Designing an antibody Fv against a DoxX family protein

Our starting design is an antibody Fv whose heavy chain (HC) and light chain (LC) sit across a mostly helical patch of a DoxX family protein from Actinomycetes. All structures and binding effects here are computed, and none has been tested by experiment.

The target: MSSHTAFPTDKISIAGTGLAIVGASHFVAPQAFAPITSPLFPDNTRAWTLRNGGAETAIGMALTDRRTRPIGWFGLAAYLGFLGFRALQAQR

The starting design: VH: QVQLQESGPGLVEPSGTLSLTCAVSGGSIDRYAWWTWVRQTPGTGLEWIGEIRYSGKTNYNPSLKSRVTISVDKSKNQFSLKLSSVIAADTAAYYCARFDQTTQTFDYWGQGTLVTVSS VL: DIQMTQSPSSLSASVGDRVSITCRASQNIYTFLNWYQQKPGKAPKLLINAASTLQSGVPSRVSGSGSGTDFTLTISSLQSEDFATYYCQQIKNDPFTFGQGTKVEIK

Modelled complex:
Amino acid sequence: MSSHTAFPTDKISIAGTGLAIVGASHFVAPQAFAPITSPLFPDNTRAWTLRNGGAETAIGMALTDRRTRPIGWFGLAAYLGFLGFRALQAQR
Amino acid sequence: QVQLQESGPGLVEPSGTLSLTCAVSGGSIDRYAWWTWVRQTPGTGLEWIGEIRYSGKTNYNPSLKSRVTISVDKSKNQFSLKLSSVIAADTAAYYCARFDQTTQTFDYWGQGTLVTVSS
Amino acid sequence: DIQMTQSPSSLSASVGDRVSITCRASQNIYTFLNWYQQKPGKAPKLLINAASTLQSGVPSRVSGSGSGTDFTLTISSLQSEDFATYYCQQIKNDPFTFGQGTKVEIK
């Protein structure tokens, strides 16, 4: 049995995997995300549930692999900025 | 609990305008739902006509879009359907319903009202 | 438009029978599928949303399954109050389209 310290240094990979799982869950149980999605995307909640799931899956996967992690950070920042912009636009 | 009730003339002449109102009680027309019209005939079954939000934004069935107008009157807590240039095929039971954005379901329906287009 | 095809158009069954109604979508609708029961002279009543989530007050003998394009409503032990017409409805895209209905007759 080998004990490694990789897990403490790979906390971003764990978080990325978690985000990818949350993202993928949108395609299995999209209605579970409707309460979170509809306030930001009231006009097309179902389509945005699927789009957000795809984005979170891709960002999460990119964060998991060290080679793609910079792309994952840029993607996450852009996604959070977009959600923030939508929150400011929410009129309903 | 929310209740919906359709009202309007049960008989409309061909080429005229079908006009119905849905009164909402036990709750209000709010920002969290789409307020919807559906019709039903033995021949075509259930057909979604269109929907409106509190803001006034509408979505219509493309097959009816050129003839349909849905509007909301917030002060009366009502929304309405107008269908122009009616033909015999528009004879149907007309229902209003609420589409709840949280559950993504049509959770409350009116009892329906029959509208006949006489030839 | 997404076409919804139900089968059978009607069925007859005895109290206690297991019956299944199928609904096929013309394209992937994930689990954006609702099932309704309608009795004569009444508006449709929602039974199941999201393909499989049972609504409050609906007996546990009613269940739904499926995803993608193929969906099934099952009544595991038919009761006399289950005489009705059943409809599926997709809510993936406007216009929200319904299946043509399945009439269930109880003997």

Numbering is sequential along each chain, and residues without an HC or LC label belong to the target. HC Trp34, Arg53, Lys57 and Gln101 gather around the target's Pro42–Asp43 loop, where HC Arg53 forms a salt bridge with Asp43. LC Tyr30 lies against Phe27 and Leu50, and LC Phe32 against Pro30, Arg46 and Leu50. Arg46 also meets LC Phe96 and hydrogen-bonds to HC Gln104 and the backbone of LC Ile91. This design is our first lead.

1. Incorporating LC F32W is predicted to reduce affinity. The larger ring keeps Pro30 and Arg46 and reaches Gln31, but lets go of Leu50. Trading a hydrophobic partner for a polar one may be the cost.

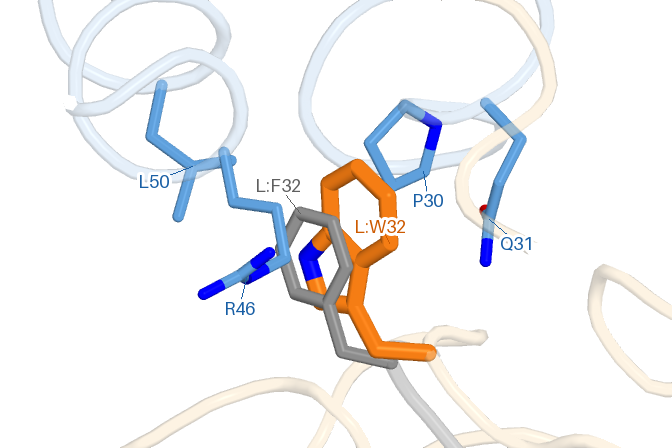
LC F32W, with the old side chain gray, the new one orange, and target Pro30, Gln31, Arg46 and Leu50 blue. Here and below, any dashes link polar atoms that lie close in one sampled model; some don't hold up in repeat predictions, and the text doesn't count them.

2. HC Q101F with LC T31L greatly destabilizes the modeled complex. HC Gln101 hydrogen-bonds to Thr45 and the Pro42 backbone, which a phenyl ring cannot do, while LC Thr31 only grazes Val28 and Pro30. The variant has no reliable placement, and we cannot divide the blame.

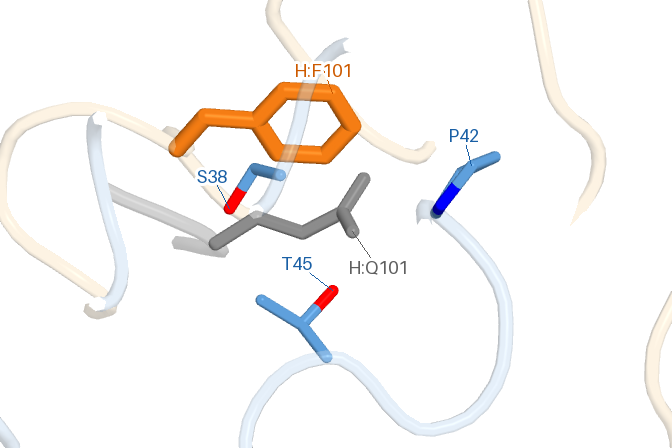
HC Q101F with target Ser38, Pro42 and Thr45.

3. For LC L33H, the prediction is an improvement, and this design becomes the current lead. Neither leucine nor histidine holds a lasting contact with the target, and the LC Ala50 backbone loses its hydrogen bond to Gln31. The contacts do not explain the gain, though an indirect effect on CDR-L1 is possible.

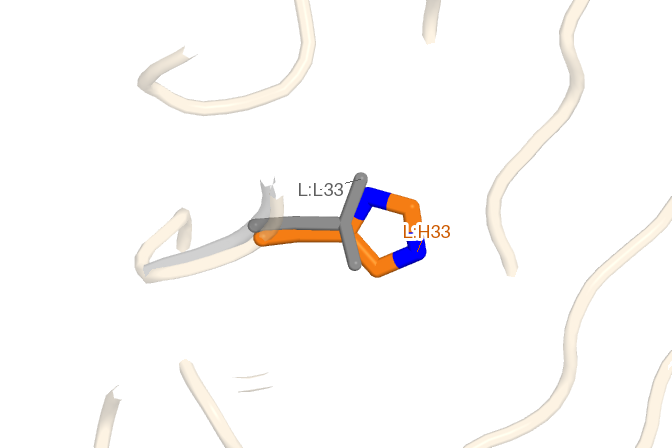
The site of LC L33H.

4. With HC T102S and Q104E, affinity is estimated to be higher than the current lead's, so both carry forward. In CDR-H3, serine rests on Pro35 just as threonine does. Glutamate stays against Gln31, Ala34 and Arg46, turning the hydrogen bond with Arg46 into a salt bridge. HC Phe99 also meets that arginine, while LC Asp94 loses the bridge it makes there in design 3. The new charge pair may help, but neither edit is tested alone.

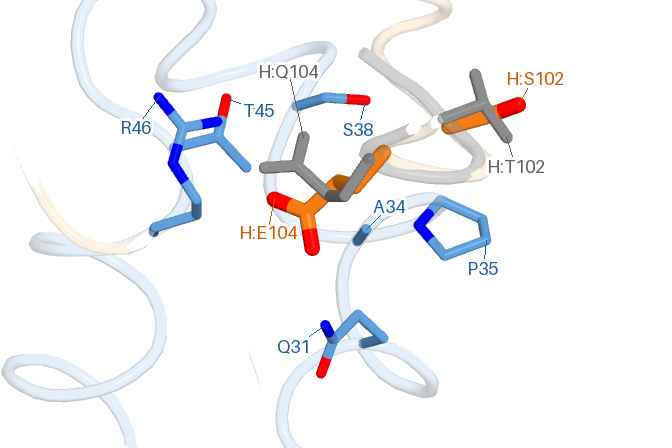
HC T102S and Q104E with target Gln31, Ala34, Pro35 and Arg46.

5. LC I91S with K92L versus the current lead: a large advantage to the lead in predicted binding. In CDR-L3, LC Ile91 holds Arg46 through packing and a backbone hydrogen bond, while LC Lys92 skims Arg46 and Leu50. The variant cannot be placed with confidence, so the cause stays open.

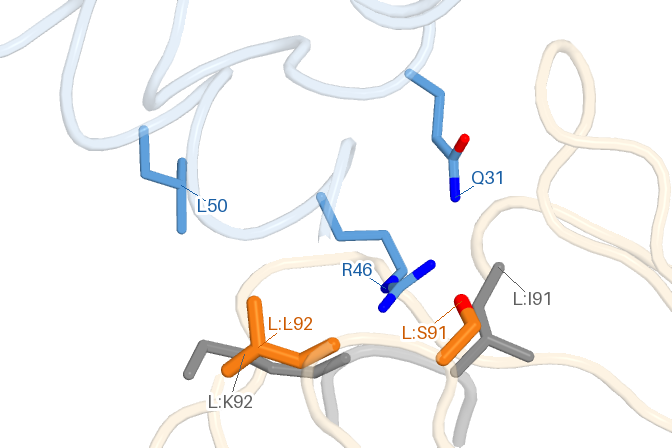
LC I91S and K92L with target Gln31, Arg46 and Leu50.

6. Incorporating LC F32M and K92E is expected to reduce affinity sharply. A flexible chain replaces the ring covering Pro30, Gln31, Arg46 and Leu50, and a charge at the edge of the interface is reversed. Either could matter, and the model offers no dependable new contacts.

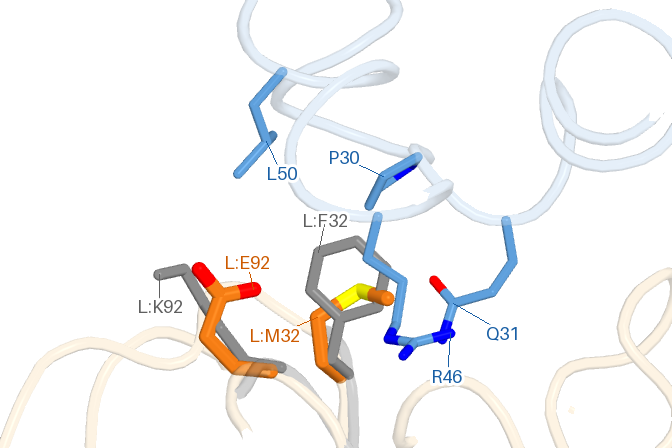
LC F32M and K92E, laid onto the earlier design's pose, with target Pro30, Gln31, Arg46 and Leu50.

7. The computed outcome of LC I91N with K92D is a much less stable complex. Again the binding geometry is unresolved. As in design 5, both the isoleucine against Arg46 and the neighboring lysine are gone, suggesting that at least one supports this loop's fit.

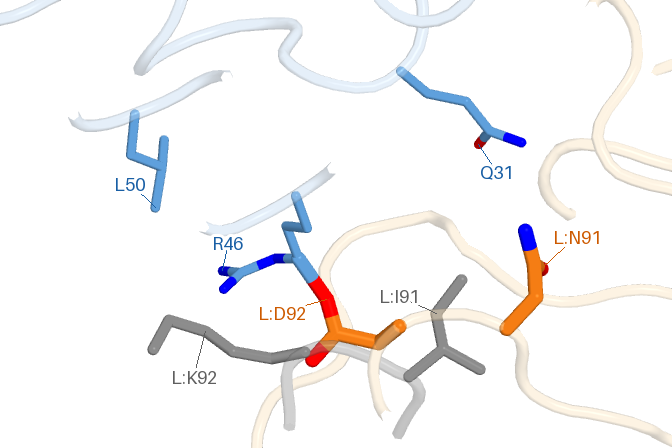
LC I91N and K92D with target Gln31, Arg46 and Leu50.

8. LC Y30N amounts to a predicted setback. Asparagine hydrogen-bonds to the Phe27 backbone and touches Pro30, but gives up tyrosine's packing against Phe27 and Leu50. LC Thr31 and Ala50 lose contacts with Gln31, and HC Glu51 and LC Asp94 end up near the like-charged Asp43. A polar bond seems a poor substitute for covering hydrophobic side chains.

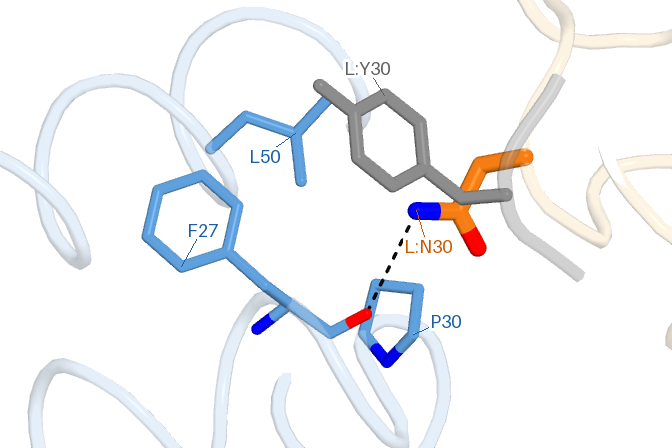
LC Y30N with target Phe27, Pro30 and Leu50.

9. With HC W34I and E104D, estimated affinity is far below the current lead's. Isoleucine loses tryptophan's packing against Asp43 and its hydrogen bond to the Pro42 backbone, and HC Arg53 leaves Pro42. The shorter aspartate keeps the Arg46 salt bridge but no longer reaches Gln31 or Ala34. Preserving the charge pair is apparently not enough.

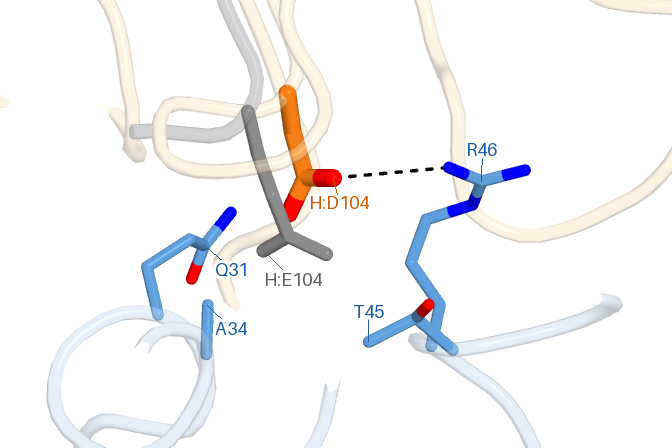
HC E104D with target Gln31, Ala34, Thr45 and Arg46.

10. LC Y30S versus the current lead: modeled binding favors the lead. Serine merely brushes Phe27 and Pro30. HC Glu104 gains a hydrogen bond to Gln31, but the other Gln31 losses and the acids near Asp43 recur from design 8. Both small polar replacements point to the value of the ring.

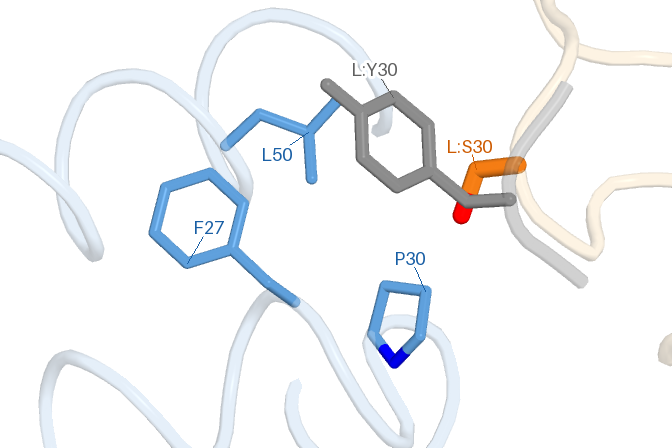
LC Y30S with target Phe27, Pro30 and Leu50.

11. Incorporating HC F99E and LC F32N is predicted to reduce affinity severely. Both edits remove rings that lie against Arg46, and LC Phe32 also covers Pro30, Gln31 and Leu50. Lost packing is a plausible cause, although no trustworthy pose emerges to confirm it.

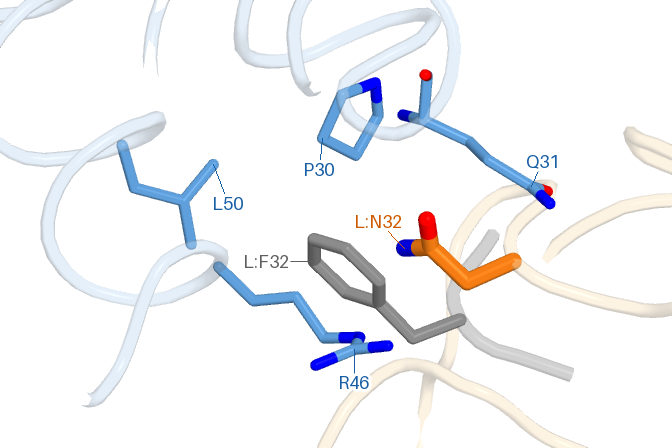
LC F32N with target Pro30, Gln31, Arg46 and Leu50.

12. LC F32W, now made on the current lead, stabilizes the modeled complex and carries forward. Unlike in design 1, tryptophan keeps Leu50 along with Pro30, Gln31 and Arg46, and it adds Thr49. Arg46 moves its salt bridge from HC Glu104 to LC Asp94, loses packing with HC Phe99 and Glu104, and gains a hydrogen bond with the LC Lys92 backbone. The edits adopted since design 1 apparently let the broader ring fit, so an edit's value can depend on its background.

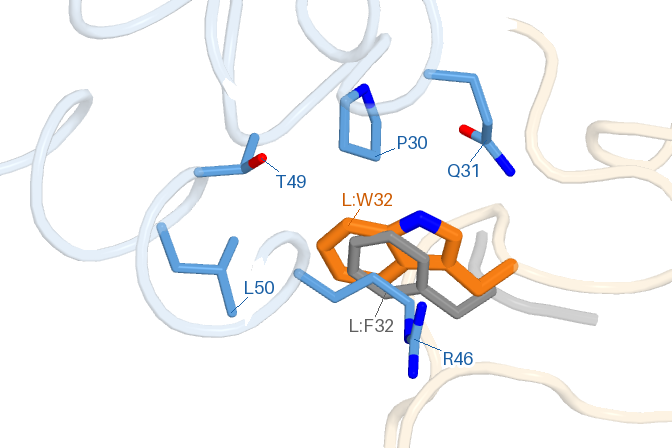
LC F32W with target Pro30, Gln31, Arg46, Thr49 and Leu50.

13. For LC T31S with W32Y, the prediction is a setback. Serine exchanges threonine's hydrogen bonding with Gln31 for a bond to the Val28 backbone, and tyrosine falls short of Thr49 and Leu50. Either loss may outweigh the new packing of HC Glu104 against Gln31 and LC Lys92 against Leu50.

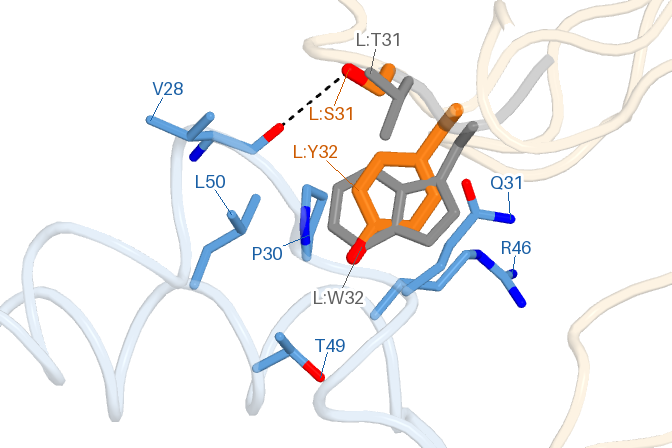
LC T31S and W32Y with target Val28, Pro30, Gln31, Arg46, Thr49 and Leu50.

14. With LC Y30S and D94Y, affinity is estimated to be much lower than the current lead's. Serine gives up Phe27 and Leu50, and the new tyrosine only grazes Arg46, whose salt bridge returns to HC Glu104. HC Gln101 also loses its bond to Pro42. LC Y30S is unfavorable alone in design 10, but the background differs, so each edit's share is uncertain.

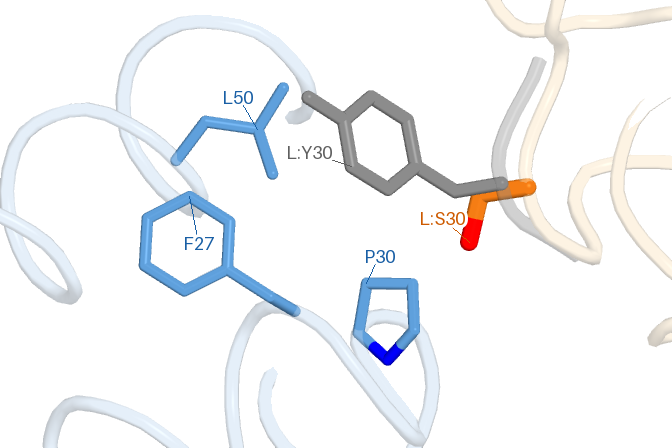
LC Y30S with target Phe27, Pro30 and Leu50.

15. HC F99M with LC D94A versus the current lead: roughly a tie in predicted binding, so the lead stays. Methionine, like phenylalanine, hardly reaches Arg46. Alanine removes the salt bridge to Arg46, but HC Glu104 takes it over, which probably compensates.

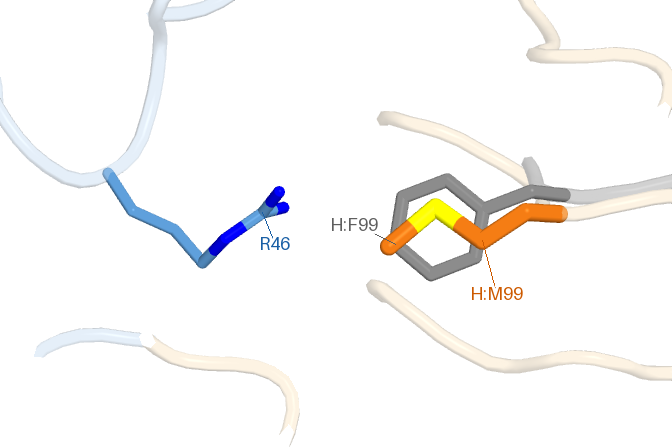
HC F99M with target Arg46.

16. Incorporating HC Q101L is expected to reduce affinity. Leucine sits loosely by Ala34, Ser38 and Pro42 and cannot supply glutamine's hydrogen bond to the Pro42 backbone. A new salt bridge between HC Lys57 and Asp43 apparently does not make up for it.

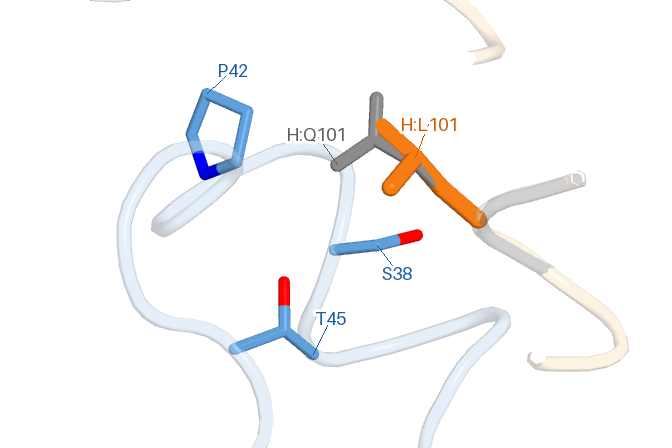
HC Q101L with target Ser38, Pro42 and Thr45.

17. HC Q101Y with LC I91T destabilizes the modeled complex. Tyrosine leans on Ser38 and bonds to it through its own backbone, but the Pro42 bond disappears and HC Trp34 leaves Asp43. Threonine keeps the backbone bond to Arg46, so suspicion falls on the HC edit, without proof.

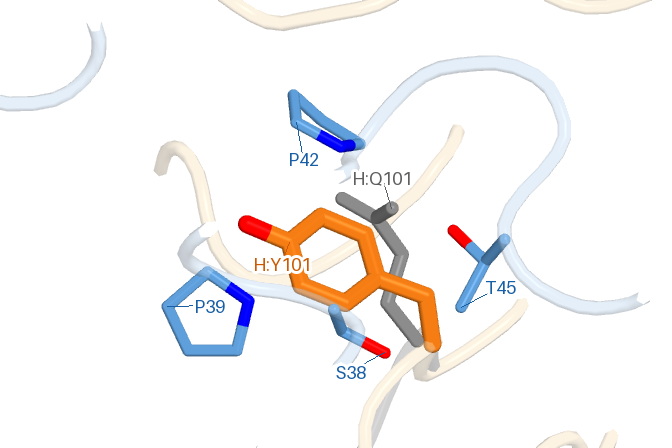
HC Q101Y with target Ser38, Pro39, Pro42 and Thr45.

18. LC I91E is computed to be an essentially neutral change, and the lead stays. Glutamate makes the same hydrogen bond to Arg46 as isoleucine. That bond uses the binder's backbone, which may explain why so different a side chain is tolerated.

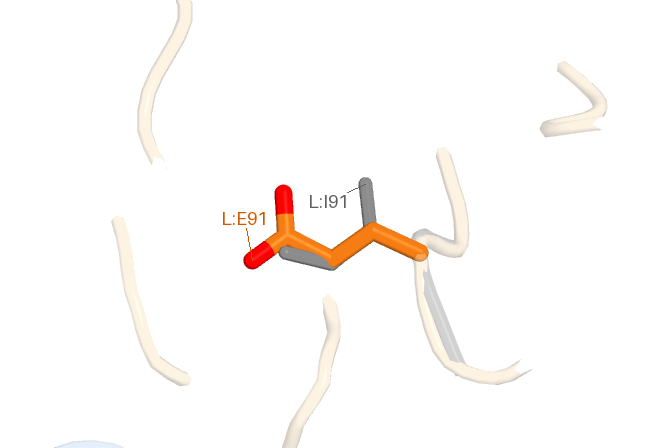
The site of LC I91E.

The best overall is design 12, carrying HC T102S and Q104E with LC F32W and L33H. It is predicted to bind far better than the start, and its interface is modeled with confidence.

Its sequence: VH: QVQLQESGPGLVEPSGTLSLTCAVSGGSIDRYAWWTWVRQTPGTGLEWIGEIRYSGKTNYNPSLKSRVTISVDKSKNQFSLKLSSVIAADTAAYYCARFDQSTETFDYWGQGTLVTVSS VL: DIQMTQSPSSLSASVGDRVSITCRASQNIYTWHNWYQQKPGKAPKLLINAASTLQSGVPSRVSGSGSGTDFTLTISSLQSEDFATYYCQQIKNDPFTFGQGTKVEIK

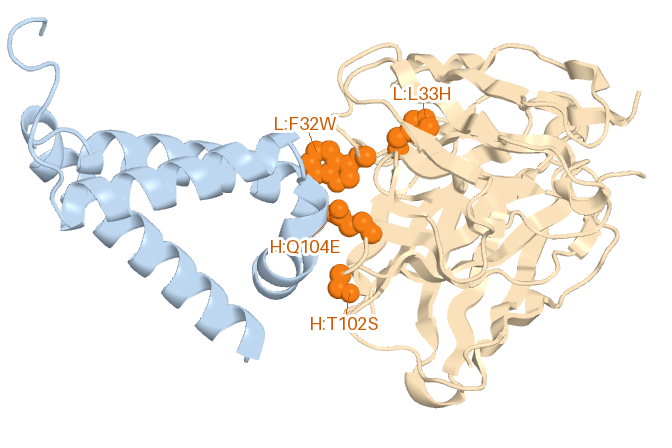
The final complex, with the target pale blue, the binder pale orange, and side chains that differ from the start as orange spheres.

So what does this target want? On its helical face, the predictions favor broad aromatic side chains: LC Tyr30 over Phe27 and Leu50, and LC Trp32 spanning Pro30 to Leu50, with LC Thr31 hydrogen-bonding to Gln31. The tryptophan is favored in the company of LC His33, HC Ser102 and HC Glu104, but not in the starting background.

At Arg46, the models favor backbone hydrogen bonds from LC positions 91 and 92, packing from LC Phe96, and an acidic partner, which can be LC Asp94 or HC Glu104. At the Pro42–Asp43 loop, they favor a hydrogen-bonding side chain at HC 101, as glutamine provides, alongside the ring of HC Trp34 and the positive charge of HC Arg53.

The predictions argue against small polar residues at LC 30 and hydrophobic replacements at HC 101. They also urge caution over removing the ring at LC 32 or HC 34, or replacing LC Lys92, although those warnings rest entirely on paired edits.